# A nanobody against a Sphingobacteriaceae hemagglutinin

The target was a hemagglutinin from a Sphingobacteriaceae bacterium, possibly a single domain of the protein: MKKVFLPLLLLSGFVAKAQNTSKSYIDKYKDAAISIMHDYGIPASVTLAIAMHESGSGNSKLARQNNNQFGMKGRHSYKTYDSVLESFEDFARIISKRNLSDKFDSFDYKGWAKGIQRGGYASSGKWSSQVLSLIKKFSLNDLDEKPDDSQ

The starting binder was a nanobody (VHH): EVQLQASGGGLVQAGGSLRLSCAASGRTDDIRRMAWFRQAPGKEREFVTAINVASGRTSYTDSVKGRFTISRDNAKNTVYLEMNSLKPEDTAVYYCATQEKFVPGRYFLESEFDYWGQGTQVTVSS

Computed backbone of the complex, before any changes:
Amino acid sequence: MKKVFLPLLLLSGFVAKAQNTSKSYIDKYKDAAISIMHDYGIPASVTLAIAMHESGSGNSKLARQNNNQFGMKGRHSYKTYDSVLESFEDFARIISKRNLSDKFDSFDYKGWAKGIQRGGYASSGKWSSQVLSLIKKFSLNDLDEKPDDSQ
Amino acid sequence: EVQLQASGGGLVQAGGSLRLSCAASGRTDDIRRMAWFRQAPGKEREFVTAINVASGRTSYTDSVKGRFTISRDNAKNTVYLEMNSLKPEDTAVYYCATQEKFVPGRYFLESEFDYWGQGTQVTVSS
Repeated sequence: MKKVFLPLLLLSGFVAKAQNTSKSYIDKYKDAAISIMHDYGIPASVTLAIAMHESGSGNSKLARQNNNQFGMKGRHSYKTYDSVLESFEDFARIISKRNLSDKFDSFDYKGWAKGIQRGGYASSGKWSSQVLSLIKKFSLNDLDEKPDDSQ
Repeated sequence: EVQLQASGGGLVQAGGSLRLSCAASGRTDDIRRMAWFRQAPGKEREFVTAINVASGRTSYTDSVKGRFTISRDNAKNTVYLEMNSLKPEDTAVYYCATQEKFVPGRYFLESEFDYWGQGTQVTVSS
């Protein structure tokens, strides 16, 4: 017997609740990512792709139980947030301390992904290429600001 | 609770400049964004500019880009609005406001701001 009590559309399951698709996750959180881009200079594509990568598009245990979409750790354990949106803003606040916006425009998603990885966000060199692959797969860079539109 | 005191308004000729200030007091630790709105006679209050407290990033409505500059003094919890190349259509009461909540996609809407100053009159003569 499957461990999912709901009809499984395309996903094998032990989850009793409906699972997120990558498309449904993007639709749900693209406005948060766009607001972060305006507020912090981080490309919306990068924020979404990292959230999708770290949370399995919101389906991971950490994402469901702790609202933690980015794998953010406190001193001894993963952080817990009151909402998914608060985890998005905490990610942006922490990344903004690295001053990457001085080096990269909000449309330079390749520079940002590599800069975030080099700043110690992840230990694996494959991490940034996996993030960039998600941006390409879902055309997430269409959400990013163009440099000449800020005139 | 937060209290906001706006000042610096006045009468100025077209092409002139003014500097507005807005000092925040009270429980200011949770302020995420500080903004200026304006209300011209007979019109609805409209967003002018904002600054994100954590990042320092700014945003502007199109009609003021290149002419207005928002800045913040972190030590004083005070924001400033430098207004240059003023036009008669800039005539309005200018209000400062603060936002404590992260509000995706709607950060510029006046309904999403928690605390408001009394406003300061800016009048630009033609």

Residues are numbered sequentially along each chain, without an antibody numbering scheme. Every structure and every verdict on binding came from a computed prediction, and none was measured.

The site was a mostly helical surface, where the target's A32, I36 and L85 offered a nonpolar patch alongside polar S35, acidic D39 and E89, and the rings of H38 and Y40. All three of the nanobody's recognition loops reached it. CDR1 formed salt bridges with the two acids, CDR2 lay along target residues H38 to G41, and CDR3 covered the nonpolar patch and S35. Each round edited the incumbent, the best design up to that point.

## Around target D39 and S35

Round 1 made R33I in CDR1, replacing an arginine that formed a salt bridge with target D39. The modelled interaction became much weaker, and the variant could not be placed on the target with confidence. Isoleucine is short, branched and uncharged, so the likely cost was the loss of a positive partner for the aspartate.

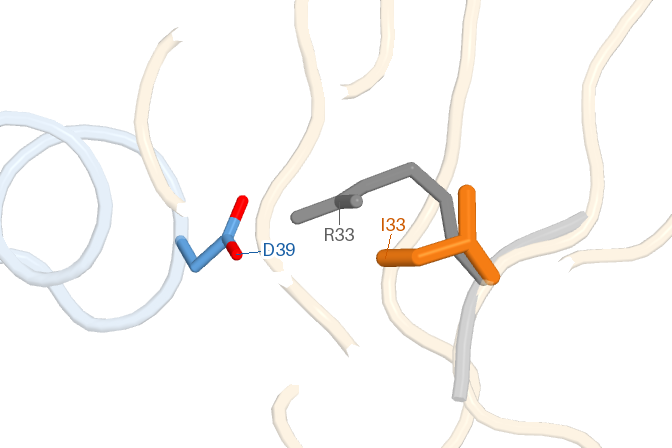
R33I beside target D39, with the variant laid onto the incumbent's pose, the old side chain in gray, the new one in orange and the target in blue. The close-ups each come from a single predicted structure, whose polar contacts are dashed; the text goes by what most predictions agree on, which may be fewer bonds.

In round 2, R57V changed a CDR2 arginine that hydrogen-bonded to the backbone of target H38 and lay against target D39, Y40 and G41. The edit was predicted to be deleterious. No reliable pose emerged, but valine has no side-chain hydrogen-bond donor and probably lacked the reach to cover this stretch.

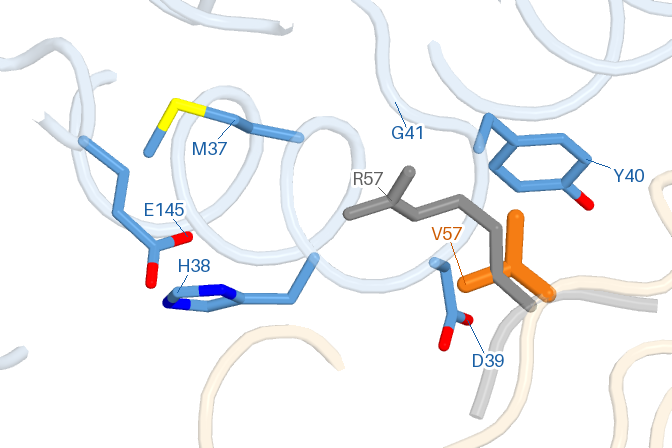
R57V with target residues M37 to G41 and E145.

Round 3 tried G105V in CDR3, where the glycine's backbone made a hydrogen bond to target S35. The modelled interaction weakened, leaving the starting design as the incumbent. The variant's placement was uncertain. Glycine permits close approaches and unusual backbone angles, and a branched valine may have crowded the target or bent the loop away from the serine.

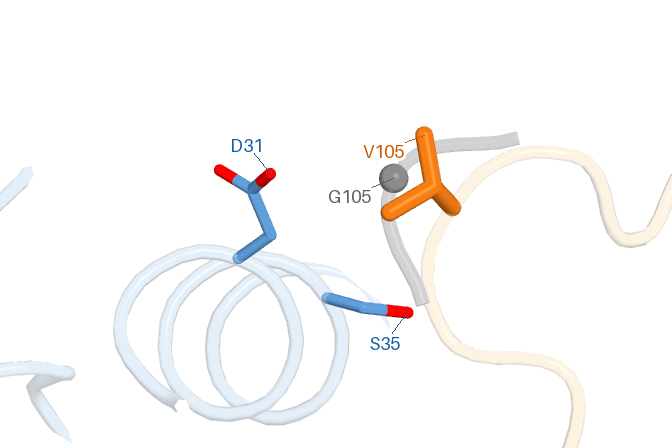
G105V near target D31 and S35.

## The acidic pair and the neighbouring nonpolar patch

Round 4 introduced R32Y in CDR1, at an arginine that rested against target E89 and formed a salt bridge with it. This was predicted to be beneficial, and the variant became the incumbent. The tyrosine still touched E89, but also hydrogen-bonded to target D39 and packed against both D39 and its neighbour Y40. Elsewhere, binder A54 gained contact with target Y40. A ring tipped with a hydroxyl could engage more of the site, which apparently outweighed the lost salt bridge.

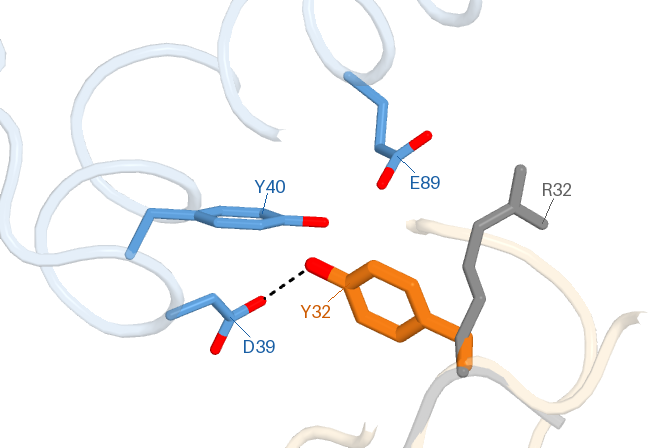
R32Y among target D39, Y40 and E89.

In round 5, P104K replaced a CDR3 proline that sat against target D31, A32 and L85. The prediction was strongly deleterious, with no dependable pose for the variant. Although lysine might have paired with D31, the exchange removed a compact nonpolar ring that restrains the backbone. Both the packing and the shape of the loop may have suffered.

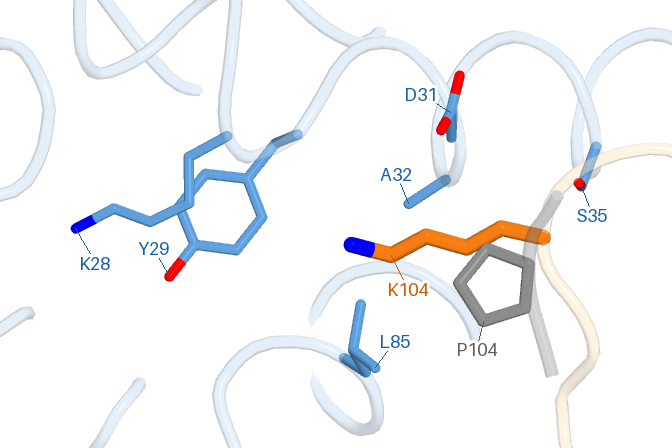
P104K laid onto the incumbent's pose, with target K28, Y29, D31, A32, S35 and L85.

Round 6 returned to CDR1 with Y32K, exchanging the tyrosine that bonded to target D39 and also touched target Y40 and E89. The modelled interaction was far weaker. Lysine formed a salt bridge with E89, much as the original arginine had, but did not engage D39 or Y40. Binder R57 also lost its hydrogen bond to target H38 and its contact with target G41, while binder F102 parted from target A32. Pairing with E89 alone seemed a poor substitute for the tyrosine's contacts.

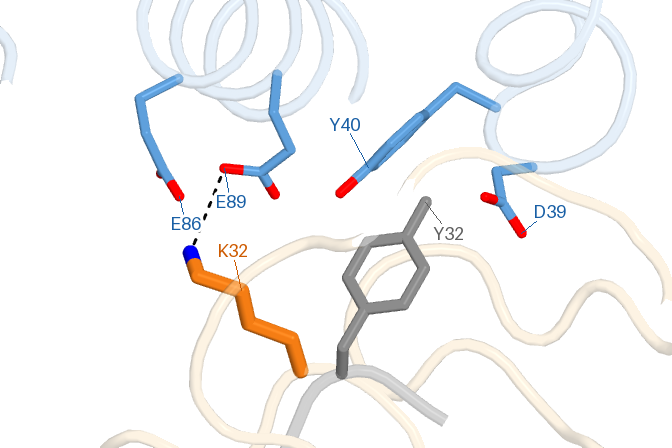
Y32K with target D39, Y40, E86 and E89.

## Along the target from S35 to G41

Round 7 tested R57H, at the CDR2 arginine that still bonded to the backbone of target H38 and covered target D39 to G41. The edit was predicted to be highly deleterious, and the complex had no well-defined arrangement. Histidine can donate a hydrogen bond, but it is shorter than arginine and mostly uncharged at neutral pH. Taken with the valine result, this suggested a need for length, positive charge or both.

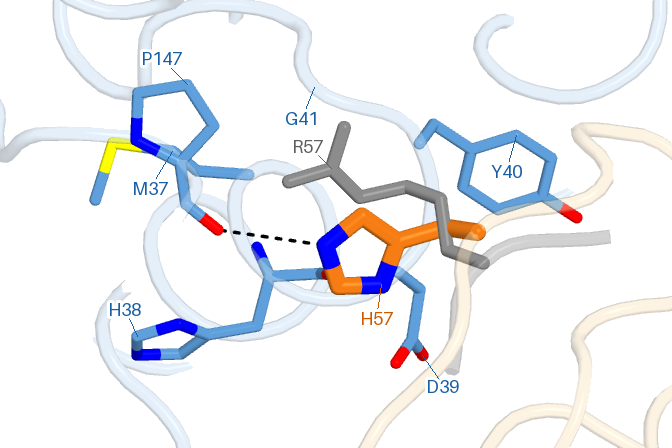
R57H with target residues M37 to G41 and P147.

Round 8 applied G105V to the incumbent carrying R32Y, in which the glycine's backbone still bonded to target S35. The modelled interaction weakened sharply, and once more the binder could not be positioned reliably. The tyrosine in CDR1 had evidently not relieved whatever crowding or strain valine caused in CDR3.

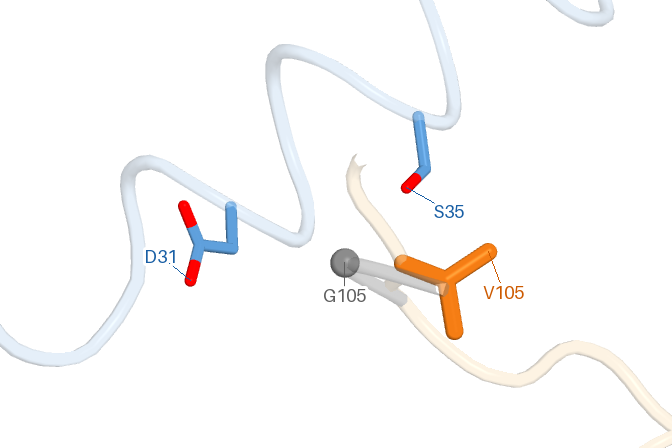
G105V in the R32Y background, near target D31 and S35.

In round 9, R57E reversed the charge of the side chain that bonded to the target's H38 backbone and lay along its D39, Y40 and G41. A large deleterious effect was predicted. Without a trustworthy pose, the explanation rested on chemistry: a carboxylate cannot donate a hydrogen bond to a backbone carbonyl, and it would probably be repelled by target D39. Like valine and histidine, glutamate lacked arginine's combination of reach and positive charge.

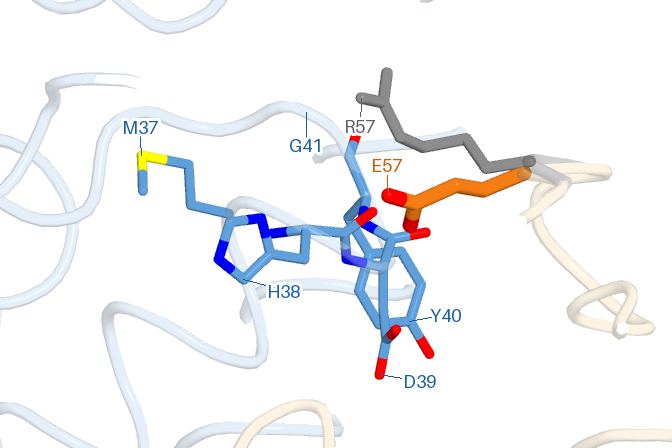
R57E laid onto the incumbent's pose, beside target residues M37 to G41.

Round 10 made N52I in CDR2, where the incumbent's asparagine only grazed target D39 and Y40. The modelled interaction grew stronger, making R32Y+N52I the incumbent. Isoleucine packed against D39. That aspartate already had polar partners in binder Y32 and R33, so filling the adjacent space may have been worth more than keeping a loosely engaged amide.

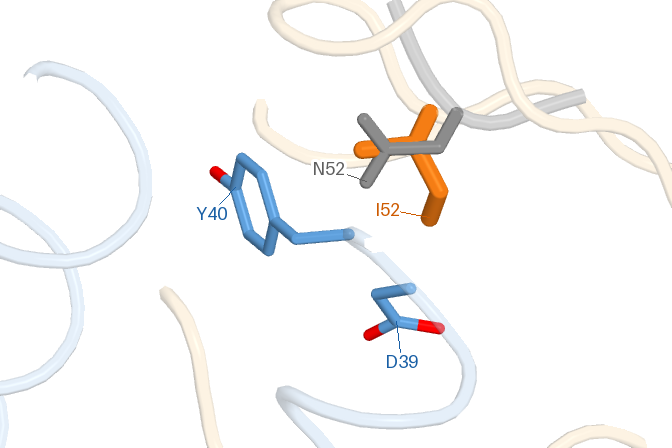
N52I next to target D39 and Y40.

## The CDR3 face and its border with CDR1

Round 11 tried F102Y, adding a hydroxyl to the CDR3 ring that nestled among target A32, S35, I36, L85 and E89. The addition was predicted to be strongly deleterious, and no convincing pose was found. The ring's surroundings were largely nonpolar, so a hydroxyl held rigidly at its tip may have clashed with them or been buried without a partner.

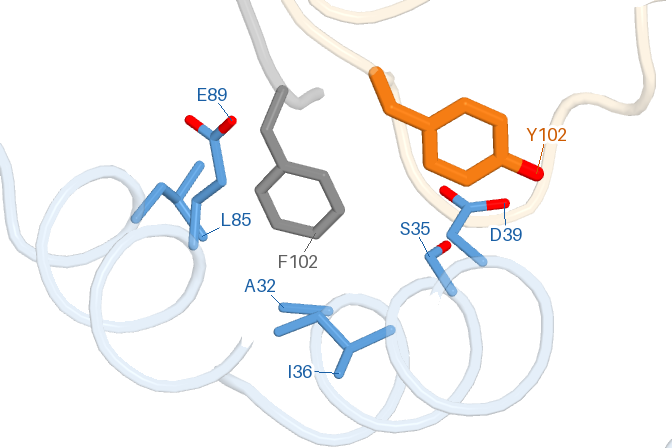
F102Y laid onto the incumbent's pose, with target A32, S35, I36, D39, L85 and E89.

In round 12, Y107R replaced a CDR3 tyrosine that leaned on target H38. The predicted effect was neutral, and the edit was not carried forward. Arginine found no consistent partner on the target, while binder I52 gained contact with target Y40. Either the tyrosine's contact contributed little in this pose, or the new packing offset its loss.

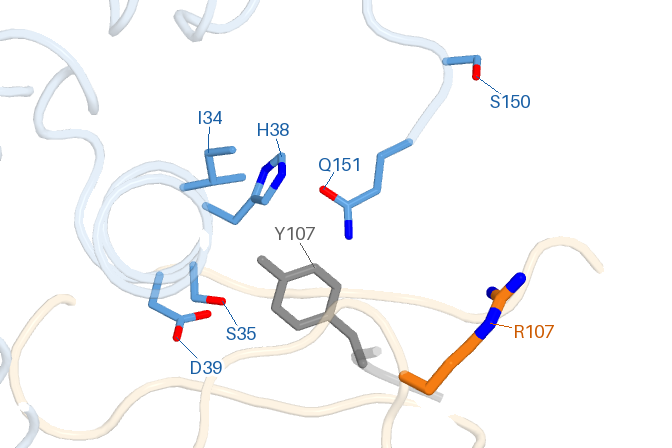
Y107R with target I34, S35, H38, D39, S150 and Q151.

Round 13 made Y32F in CDR1, removing the hydroxyl from the tyrosine that bonded to target D39 and packed against target D39, Y40 and E89. A much weaker modelled interaction resulted. Phenylalanine kept the contacts with Y40 and E89 but lost those with D39, and binder I52 again picked up Y40. Because the two side chains differ only by the hydroxyl, the comparison pointed to the hydrogen bond as tyrosine's main advantage. Arginine and lysine at this position had lacked that bond too.

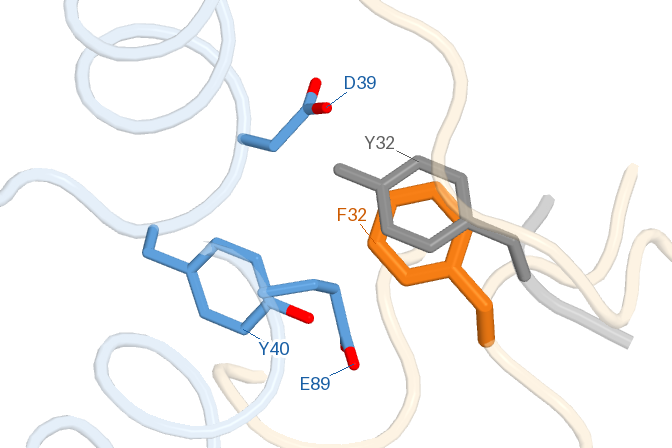
Y32F among target D39, Y40 and E89.

Round 14 introduced K101F, at a CDR3 lysine with no persistent contact to the target. It was predicted to be highly deleterious. Phenylalanine made no lasting contact either, so the contacts did not explain the result. An altered loop conformation or the loss of positive charge near an acidic surface remained possibilities.

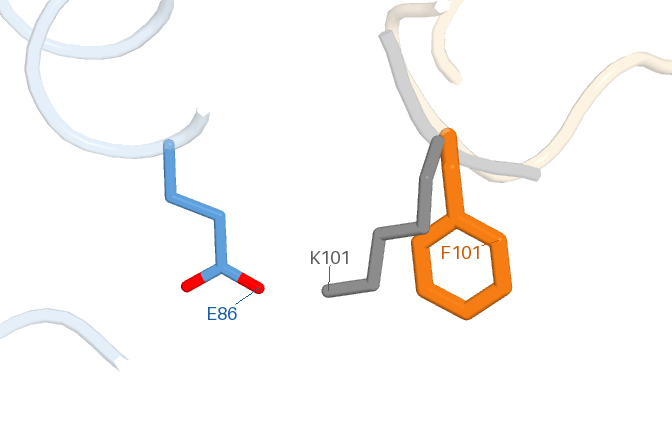
K101F with target E86.

In round 15, F102R replaced the CDR3 phenylalanine lying against target A32, S35, I36, L85 and E89. The edit was predicted to be beneficial and was kept. The pose shifted, and arginine formed salt bridges with both target D39 and E89, hydrogen-bonded to the side chain and backbone of target S35, and packed against target S35, D39 and Y40.

Other contacts moved with it. Binder P104 now met target E89, the backbone of binder R106 bonded to target S35, and binder Y107 reached target D31. Binder Y32 gave up its packing on target Y40 and E89, and binder A54 also left Y40. The likely gain was a polar network that more than repaid the lost nonpolar packing, an option open to a flexible, charged arginine but apparently not to tyrosine.

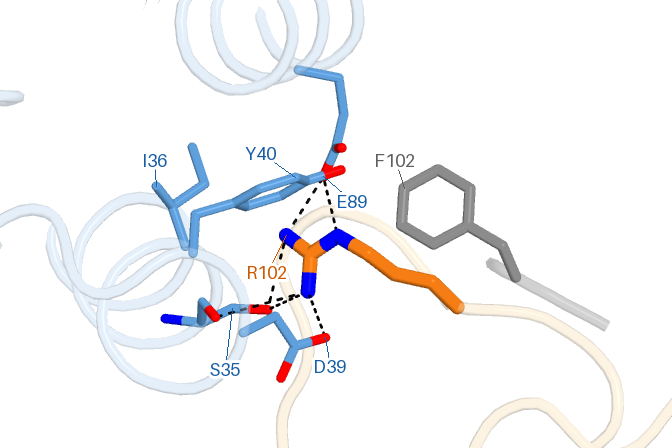
F102R with the previous binder laid onto the new pose, showing target S35, I36, D39, Y40 and E89.

## The assembled interface

The best design overall was R32Y+N52I+F102R. Its modelled interaction was far stronger than that of the starting nanobody, although confidence in the predicted interface was only moderate.

Its sequence was: EVQLQASGGGLVQAGGSLRLSCAASGRTDDIYRMAWFRQAPGKEREFVTAIIVASGRTSYTDSVKGRFTISRDNAKNTVYLEMNSLKPEDTAVYYCATQEKRVPGRYFLESEFDYWGQGTQVTVSS

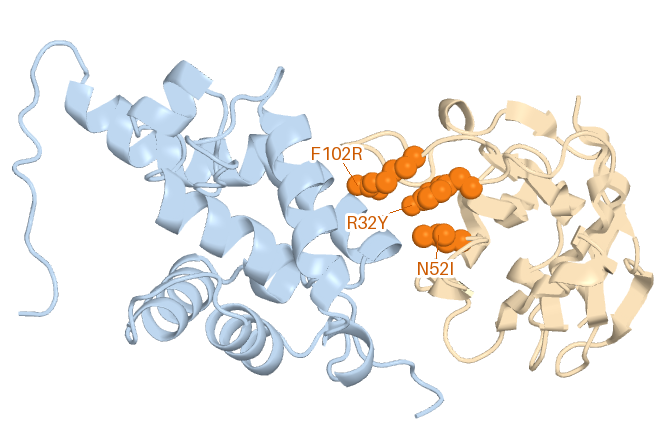
The whole final complex, with the target in pale blue, the binder in pale orange and the side chains from R32Y+N52I+F102R as orange spheres.

The predictions favored a binder that surrounded target D39 with complementary side chains: a tyrosine at 32 to donate a hydrogen bond, an arginine at 33 for a salt bridge, a nonpolar isoleucine at 52 for packing, and a long, positive arginine at 57 lying across target D39 and Y40. At binder position 102 they favored an arginine linking target S35, D39 and E89. The rest of CDR3 extended the interface, with P104 against target E89, the R106 backbone bonded to target S35, and Y107 and F108 against target H38.

The predictions argued against the tested replacements for binder R33 and R57, against lysine or phenylalanine at 32, and against tyrosine at 102. They also favored keeping CDR3's K101, P104 and G105, perhaps for charge or loop shape, whereas position 107 tolerated arginine. Those comparisons all preceded the shift in pose and may not hold equally after it. In both poses, however, the favored designs supplied target D39 with positive charge, a hydrogen-bond donor and close packing.